User: The target is a phage protein from bacteria: MNYEKYNGWSNYATWRINLELFSDMDVTDYFDELPTTEMLEEYVENVVFDYAGHFGLVEDYARAFLNNVNYYEILEHIKENYEHDKATENEE

The starting antibody Fv, numbered sequentially along its heavy (HC) and light (LC) chains: VH: EVKLVESGGGLVQPGGSLTLSCATSGFTSELAIEYWVRQTPEKRLEWVAYIFEIFGVTYYSDAVKGRFTISRDNAKNTLFLQMSRLKSEDTAVYYCARLEIRLKDYWGQGTSVTVSS VL: DVVMTQTPLSLPVSLGDQASISCRSSQSLLDSDGNNLLHWYLQKPGQSPKLLIYKASNRLSGVPDRFSGSGSGTDFTLKISRVEAEDLGVYFCSQSLKDSPPTFGGGTKLEIK

Structure prediction before any mutation:
């Protein structure tokens, strides 16, 4: 197992997808709940493949890129933010 | 705001070379496809080349394959089209364009290339 | 190469009219996922082309709902329900099949009568 990190994440693809799609998102507002990894994966695929299908072969390269994404790691970051926000609300 | 500005067009003799530049700024995403489309004097649009920025993957139309090279300098945020062995059929206005994730579509103003004896 | 044929070449209209533009491909544009890889661009006078509709029927953000795309396989239509002055220009269809070079149709000029 290769344990080298990219900016604190398991790999570049996971870091990039979190940065692009989730870092500025109000996740509980969008999903109305804490998502599953399957919900995260479906969301990411829908967003990416809407634009990738305009250029023939690009779809294959996009799929290869997304195969490297660790959705469990993204979900863990989302969970940490959700637990922090819930704790802050309880203090008020 | 995203801006694309082409430069480097001009008059060139058949068999000559020219490099087009497309300076990009203000982009909101690195998940983007960058490309060149040309418009002939007859006003027809032709795909020339594209690059998928994240992977550096390139694709060329059959009309230009082997003669043109698309590339990107990420430090300068500049897309290039290096053109060689130019033919009269390459005479066109060349547009650079960027399609970002969530289908944000951006185009430059175009730069004119004329290949004439 | 996939040949894209547009009709008409020129479409004169009065403001407020409906407009309909046809695009036909030499082979099916339906991919294995059920998507039609057909896209529409508008080039307004003096401007660069802009993507208007992707995958036959999906409008880009900011494109008015008076624009609608339809069709499947080899036959596609772009409709404008009430033409406004800002809609004038040349409309191009384009295909993006995985195993073929992308190509454009010859264009349809939407202009005032």
């Amino acid at each position: 197992m290769n344990y080298e990190k990219y900016n604190g994440w398991s790999n570049y693809a996971t870091w990039r997808i979190n940065l692009e799609l989730f870092s500025d998102m109000d996740v509980t507002d969008y999903f109305d709940e804490l998502p599953t990894t399957e919900m995260l994966e479906e969301y990411v695929e829908n967003v990416v493949f809407d634009y990738a299908g305009h250029f023939g072969l690009v779809e294959d390269y996009a799929r290869a890129f997304l195969n490297n994404v660790n959705y469990y790691e993204i979900l863990e970051h989302i969970k940490e933010n959700y637990e922090h926000d819930k704790a802050t609300e309880n203090e008020e | 705001e995203v801006k694309l500005v082409e430069s480097g067009g001009g008059l060139v003799q058949p068999g000559g070379s020219l490099t087009l530049s497309c300076a990009t700024s203000g982009f909101t995403s690195e998940l983007a496809i960058e490309y060149w489309v040309r418009q002939t004097p007859e006003k027809r649009l032709e795909w020339v080349a594209y690059i998928f920025e994240i992977f550096g993957v390139t694709y060329y139309s059959d009309a230009v394959k082997g003669r043109f090279t698309i590339s990107r300098d990420n430090a300068k945020n500049t897309l290039f089209l290096q053109m060689s062995r130019l033919k009269s059929e390459d005479t066109a206005v060349y547009y650079c364009a960027r399609l970002e994730i969530r289908l944000k579509d951006y185009w430059g103003q175009g730069t004119s290339v004329t290949v004439s004896s | 190469d996939v040949v894209m044929t547009q009709t008409p070449l020129s479409l004169p209209v009065s403001l407020g009219d409906q407009a309909s533009i046809s695009c036909r491909s030499s082979q099916s544009l339906l991919d294995s996922d059920g998507n039609n890889l057909l896209h529409w661009y508008l080039q307004k006078p003096g401007q660069s082309p802009k993507l208007l509709i992707y995958k036959a029927s999906n409008r880009l953000s900011g494109v008015p709902d008076r624009f609608s795309g339809s069709g499947s396989g080899t036959d596609f239509t772009l409709k404008i329900s009430r033409v406004e002055a800002e809609d004038l220009g040349v409309y191009f269809c384009s295909q993006s099949l995985k195993d073929s070079p992308p190509t454009f149709g010859g264009g349809t000029k939407l202009e005032i009568k």

Expert: All structures and binding outcomes here are computed predictions, not laboratory measurements.

User: Suppose HC p.Glu30Leu + p.Leu99Lys + p.Ile101Pro were introduced. What would happen to binding?

Expert: It would probably weaken greatly. Originally, HC Glu30 touches target Arg16 and Glu20, HC Leu99 meets target His54, and HC Ile101 nestles against target Val47, Val48 and Tyr51. The variant cannot be placed reliably on the target, so its contacts are unknown and no single swap takes the blame.

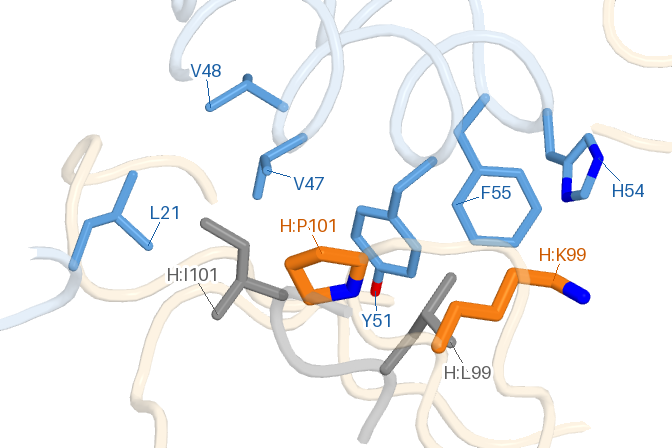
HC p.Leu99Lys + p.Ile101Pro near target Val47, Tyr51 and His54, with old side chains gray, new ones orange and target residues blue. The close-ups each come from a single predicted structure, whose polar contacts are dashed; the text goes by what most predictions agree on, which may be fewer bonds.

User: Does HC p.Leu103Lys + LC p.Lys55Tyr make the association less stable?

Expert: Yes, it is predicted to become less stable. HC Lys103 forms a salt bridge with target Asp50 but gives up leucine's contact with target Tyr51. At LC 55, a hydrogen bond moves from the backbone of target Phe49 to that of Gly53. The new charge pair may not repay the lost nonpolar packing.

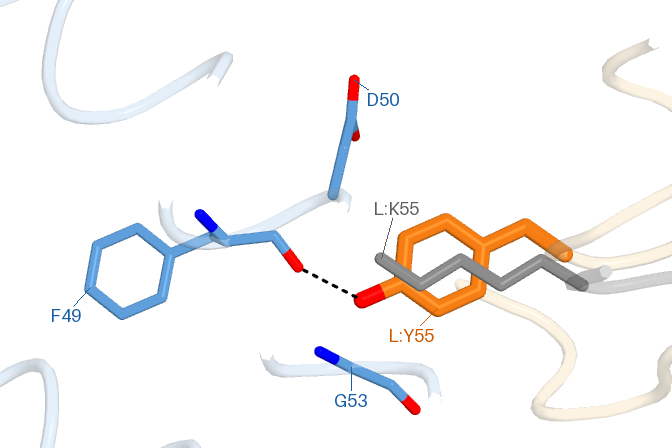
LC p.Lys55Tyr beside target Phe49, Asp50 and Gly53.

User: Compare HC p.Val57Leu + p.Arg102Ile + p.Leu103Lys with the best design so far: which binds more tightly?

Expert: The starting design does, by prediction. HC Leu57 reaches target Leu57 and Val58 as well as Tyr61, while HC Ile102 loses arginine's glancing contacts. HC Lys103 again pairs with target Asp50, this time keeping Tyr51. However, HC Ile33 and Phe52 both lose that tyrosine, which may outweigh the gains.

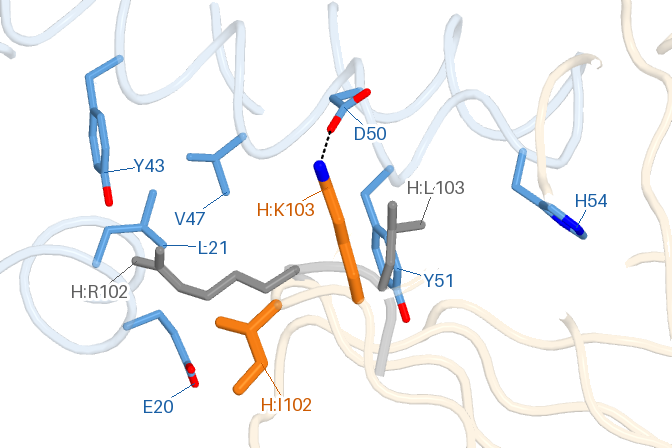
HC p.Arg102Ile + p.Leu103Lys near target Tyr43, Val47, Asp50 and Tyr51.

User: Briefly: HC p.Glu100Asp and binding?

Expert: It improves predicted binding and is carried forward. Either acid only grazes target Tyr51, so the effect looks indirect. The shorter side chain may let neighboring loops settle differently: HC Leu31 and Ile33 gain backbone hydrogen bonds to target Glu20 and Tyr51, respectively, although CDR-H2 sheds some packing.

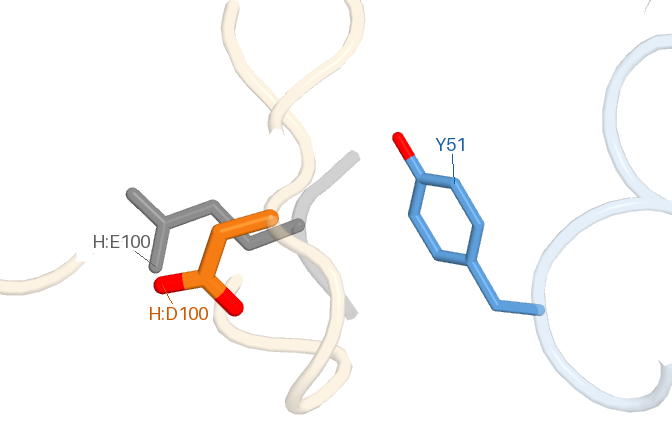
HC p.Glu100Asp beside target Tyr51.

User: Does HC p.Ile101Leu + LC p.Leu37Ile render the binder less effective?

Expert: Yes, it is expected to be far less effective. Beforehand, HC Ile101 rests against target Val48 and Tyr51, and LC Leu37 against target Gly53. Afterward, no trustworthy arrangement of the complex emerges. Both swaps preserve size and hydrophobicity, suggesting that side-chain branching matters at one or both sites.

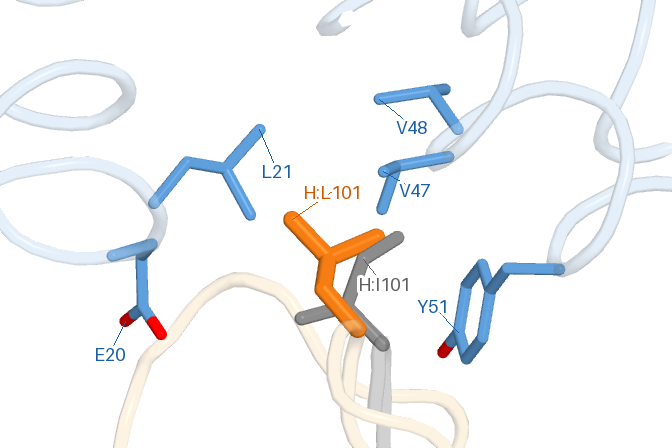
HC p.Ile101Leu near target Val47, Val48 and Tyr51.

User: Is HC p.Ala32Tyr something I'd regret ordering, binding-wise?

Expert: Probably; modelled binding gets much worse. Alanine only brushes target Tyr51, whereas the new residue hydrogen-bonds to it through the backbone. Yet HC Leu31 loses its bond to target Glu20, and HC Phe55 and Val57 lose some packing. A large ring here may displace its neighbors.

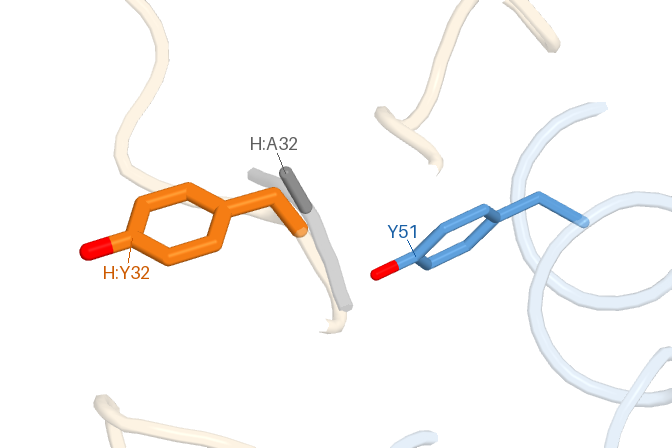
HC p.Ala32Tyr beside target Tyr51.

User: Suppose the next trial introduces HC p.Ala32Pro + p.Ile101Pro. What happens to binding?

Expert: It probably weakens. HC Pro32 makes no lasting contact, and HC Pro101 keeps target Tyr51 while exchanging Val48 for Val47. HC Leu31 finds new contacts, but it and HC Glu30 leave target Arg16, and HC Ser29 loses its hydrogen bond to target Glu20. Proline's constrained backbone may reshape CDR-H1.

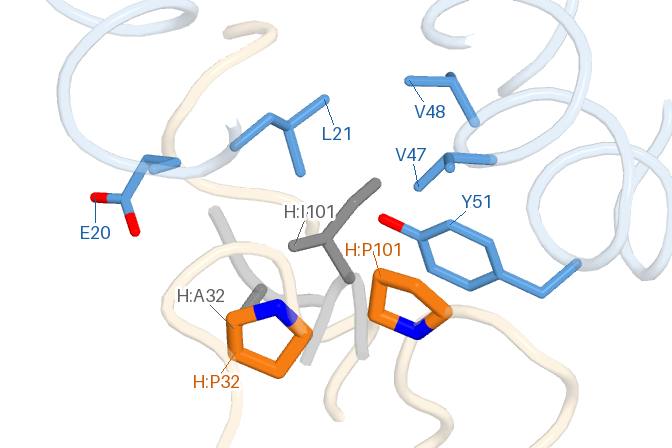
HC p.Ala32Pro + p.Ile101Pro near target Val47, Val48 and Tyr51.

User: Does HC p.Phe52Tyr + p.Ile54Val make the association less stable?

Expert: No, the computed association becomes more stable, and both swaps join HC Asp100 in the best design so far. The ring at HC 52 shifts from target Tyr51 to Val58, while the smaller HC Val54 still touches target Phe65. HC Tyr50 gains a hydrogen bond to the backbone of target Leu57, and HC Ile101 picks up target Val47. The pair may seat the loops better, though neither swap is isolated.

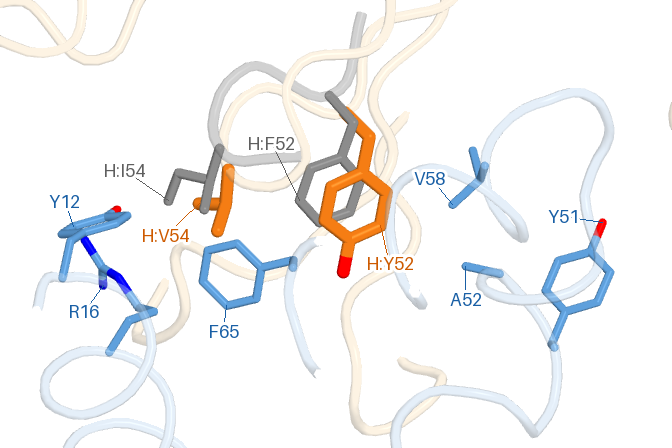
HC p.Phe52Tyr + p.Ile54Val near target Tyr51, Val58 and Phe65.

User: Which binds more tightly, the HC p.Gly56Phe + LC p.Pro102Phe variant or the best design so far?

Expert: The best design so far, by a wide predicted margin. HC 56 only skims target Tyr61 either way, and LC Phe102 keeps proline's contact with target Phe55 while adding Gly56. These contacts don't explain the drop. Glycine and proline may support loop shapes that phenylalanine cannot.

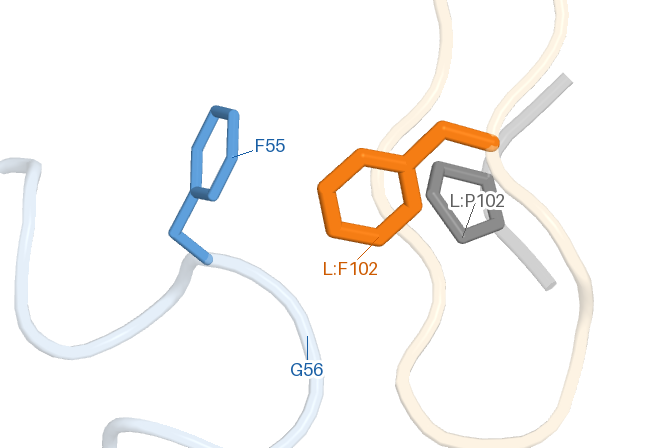
LC p.Pro102Phe beside target Phe55 and Gly56.

User: Briefly: HC p.Asp100Glu and binding?

Expert: It impairs predicted binding, so aspartate stays. HC Asp100 has no persistent target contact, while glutamate grazes target Tyr51. Contacts even appear elsewhere, including a hydrogen bond from HC Tyr52 to target Tyr51, so they don't account for the result. It does agree with the earlier trial of the opposite swap.

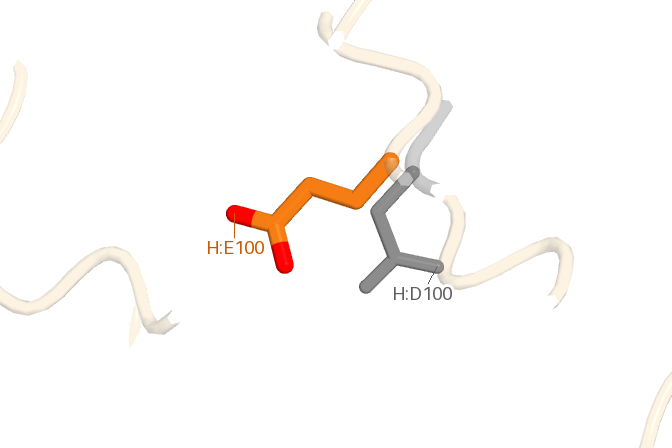
HC p.Asp100Glu, with no target residue close enough to draw.

User: Does HC p.Leu103Phe render the binder less effective?

Expert: Yes, much less effective in the prediction. Both side chains lie against target Asp50 and Tyr51, so the ring adds no new partner, and HC Tyr50 loses its bond to the backbone of target Leu57. This spot may fit a branched aliphatic chain better than a broad, rigid ring.

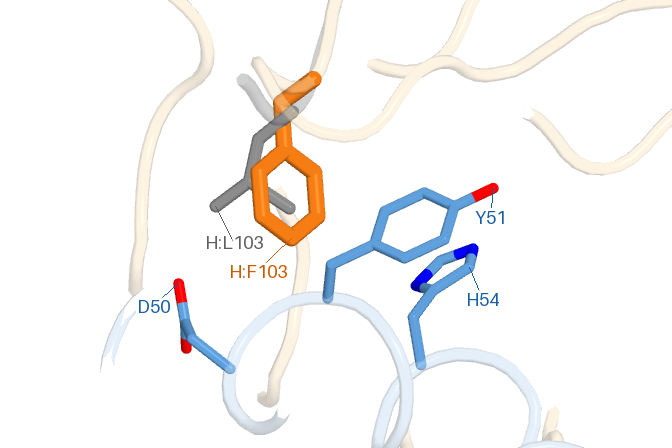
HC p.Leu103Phe near target Asp50, Tyr51 and His54.

User: Would I regret ordering HC p.Ile33Val + p.Tyr50Met?

Expert: Probably; computed binding falls sharply. HC Ile33 touches target Ala52 and Phe55, whereas the shorter valine meets Tyr51 instead. HC Met50 retains target Phe55 but lacks the hydroxyl to bond with the backbone of target Leu57. Either change could loosen the hold around target Phe55, a loop residue between helical stretches.

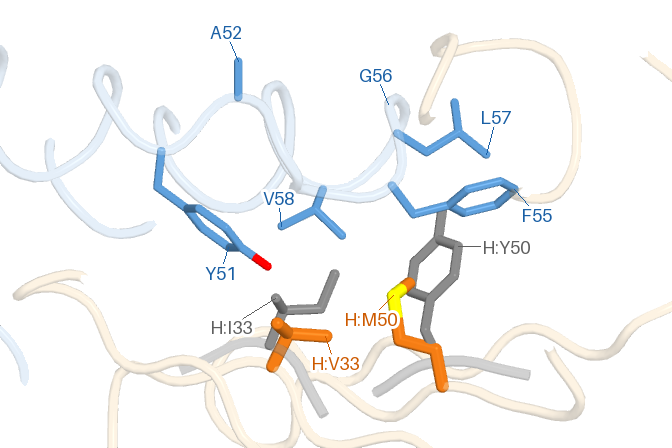
HC p.Ile33Val + p.Tyr50Met near target Tyr51, Ala52, Phe55 and Leu57.

User: Suppose HC p.Tyr52His + p.Leu99Phe + p.Asp100Glu were introduced. What would happen to binding?

Expert: It would likely improve, and all three are carried forward. HC His52 keeps tyrosine's contact with target Val58 and adds both packing and a hydrogen bond with target Tyr51. HC Phe99 spans target Tyr51 and His54, where leucine reaches only the former. HC Glu100 merely brushes that tyrosine. Since glutamate alone is unfavorable, the gain plausibly comes from one or both new rings.

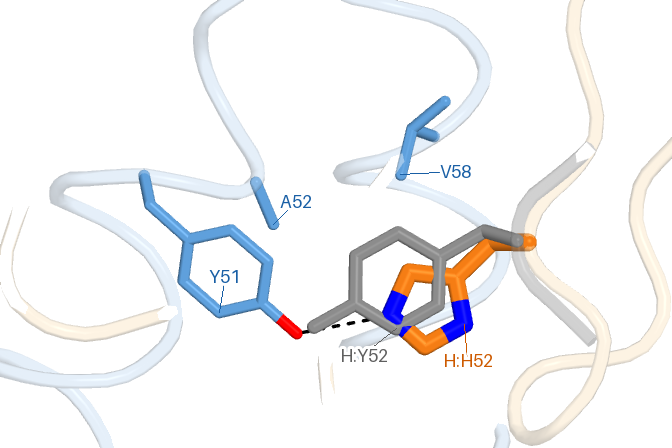
HC p.Tyr52His beside target Tyr51, Ala52 and Val58.

User: Does HC p.Val54Trp + HC p.Phe99Met + LC p.Ser96Tyr make the association less stable?

Expert: Yes, far less stable, as modelled. HC Trp54 leaves target Phe65 for Tyr12 and Arg16, and HC Met99 keeps target Tyr51 but loses His54. LC Ser96 touches target Phe55 and hydrogen-bonds to the backbone of target His54 and Gly56; tyrosine only leans on that histidine. Its bulk may prevent a close approach to the backbone.

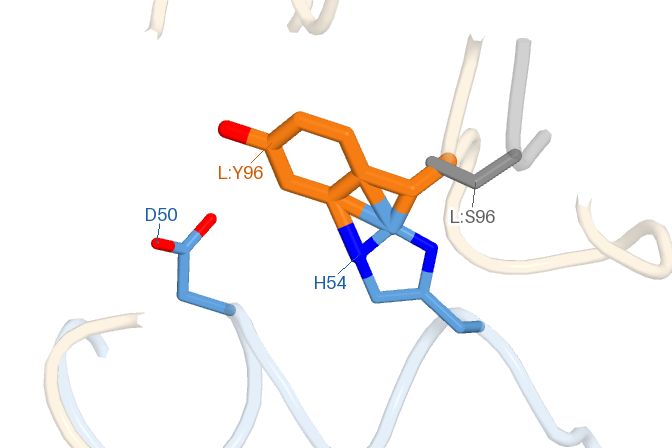
LC p.Ser96Tyr near target Asp50 and His54, with the old binder laid onto the new pose.

User: Compare HC p.Ile33Trp + p.His52Leu + p.Phe99Val with the best design so far: which binds more tightly?

Expert: The best design so far is expected to bind much more tightly. HC Trp33 trades target Tyr51 and Phe55 for Ala52. HC Leu52 cannot make histidine's hydrogen bond and moves to target Tyr61, while HC Val99 falls short of target His54. HC Ile101 also loses target Tyr51, so the cluster around that ring seems to come apart.

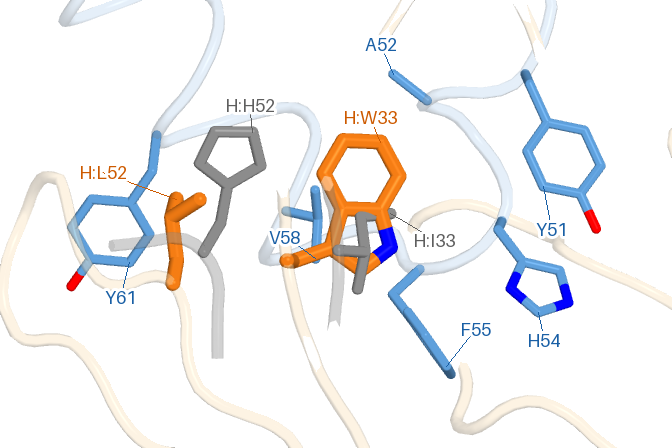
HC p.Ile33Trp + p.His52Leu near target Tyr51, Phe55, Val58 and Tyr61.

User: Briefly: HC p.Ala32Val + p.His52Phe + p.Phe99Leu and binding?

Expert: It severely impairs predicted binding. HC Val32, like alanine, hardly reaches target Tyr51. HC Phe52 preserves packing against target Tyr51 and Val58 but lacks the hydrogen bond, and HC Leu99 keeps target His54 while losing Tyr51. A poorer grip on that tyrosine may be responsible, despite a new salt bridge between HC Glu30 and target Arg16.

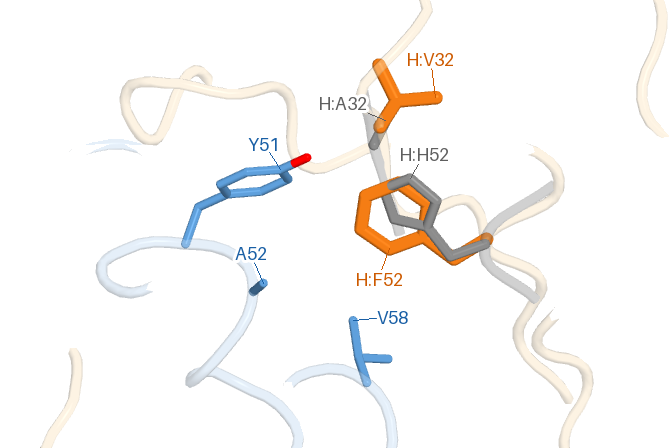
HC p.Ala32Val + p.His52Phe near target Tyr51, Ala52 and Val58.

User: Does HC p.Arg102Leu render the binder less effective?

Expert: Yes, it is predicted to be far less effective. In this design, HC Arg102 hydrogen-bonds to target Tyr43 and lies along Val47, whereas leucine only skims target Leu21 and Val47. HC His52 also loses target Val58. Arginine's long stem and polar tip apparently serve two purposes that a shorter hydrophobic chain cannot cover.

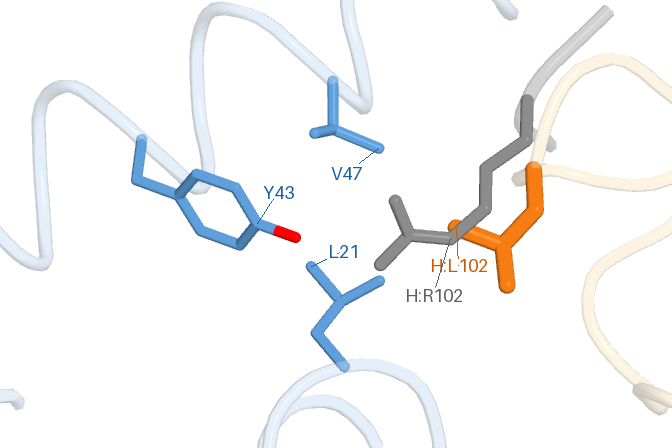
HC p.Arg102Leu near target Leu21, Tyr43 and Val47.

User: Which design comes out best overall?

Expert: The one differing from the start by HC p.Phe52His + p.Ile54Val + p.Leu99Phe, with HC 100 back at glutamate and LC unchanged. It is predicted to bind far better than the starting design, through a confidently modelled interface.

Its sequence: VH: EVKLVESGGGLVQPGGSLTLSCATSGFTSELAIEYWVRQTPEKRLEWVAYIHEVFGVTYYSDAVKGRFTISRDNAKNTLFLQMSRLKSEDTAVYYCARFEIRLKDYWGQGTSVTVSS VL: DVVMTQTPLSLPVSLGDQASISCRSSQSLLDSDGNNLLHWYLQKPGQSPKLLIYKASNRLSGVPDRFSGSGSGTDFTLKISRVEAEDLGVYFCSQSLKDSPPTFGGGTKLEIK

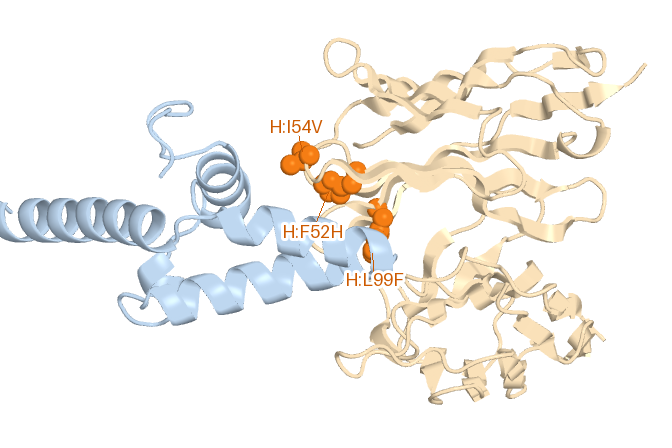
The whole final complex, with the target pale blue, the binder pale orange and side chains differing from the start as orange spheres.

User: What does this target want from a binder?

Expert: The predictions favor a snug, mostly nonpolar enclosure of target Tyr51: branched aliphatic chains at HC 33, 101 and 103, a compact hydrogen-bonding ring at HC 52, and an aromatic at HC 99 that also reaches target His54. Nearby, HC Trp47 and Tyr50 cover target Phe55, while hydrophobic HC Val54, Phe55 and Val57 follow the helix bearing target Val58, Tyr61 and Phe65.

The favored polar anchors are HC Arg102 to target Tyr43, HC Ser29 to target Glu20, LC Lys98 to target Asp60, and a small LC Ser96 against the target backbone at His54 and Gly56. The Glu20 and Asp60 anchors rest on modelled contacts alone, and many other preferences come from combined swaps.

Single swaps argue against large rings at HC 32 and 103 and against leucine at HC 102. Combined trials caution, less directly, against proline at HC 32 or 101, lysine at HC 103, and added bulk at HC 33, 54 and 56 or LC 96 and 102. A new salt bridge or hydrogen bond does not by itself ensure better predicted binding; the surrounding fit seems to matter more.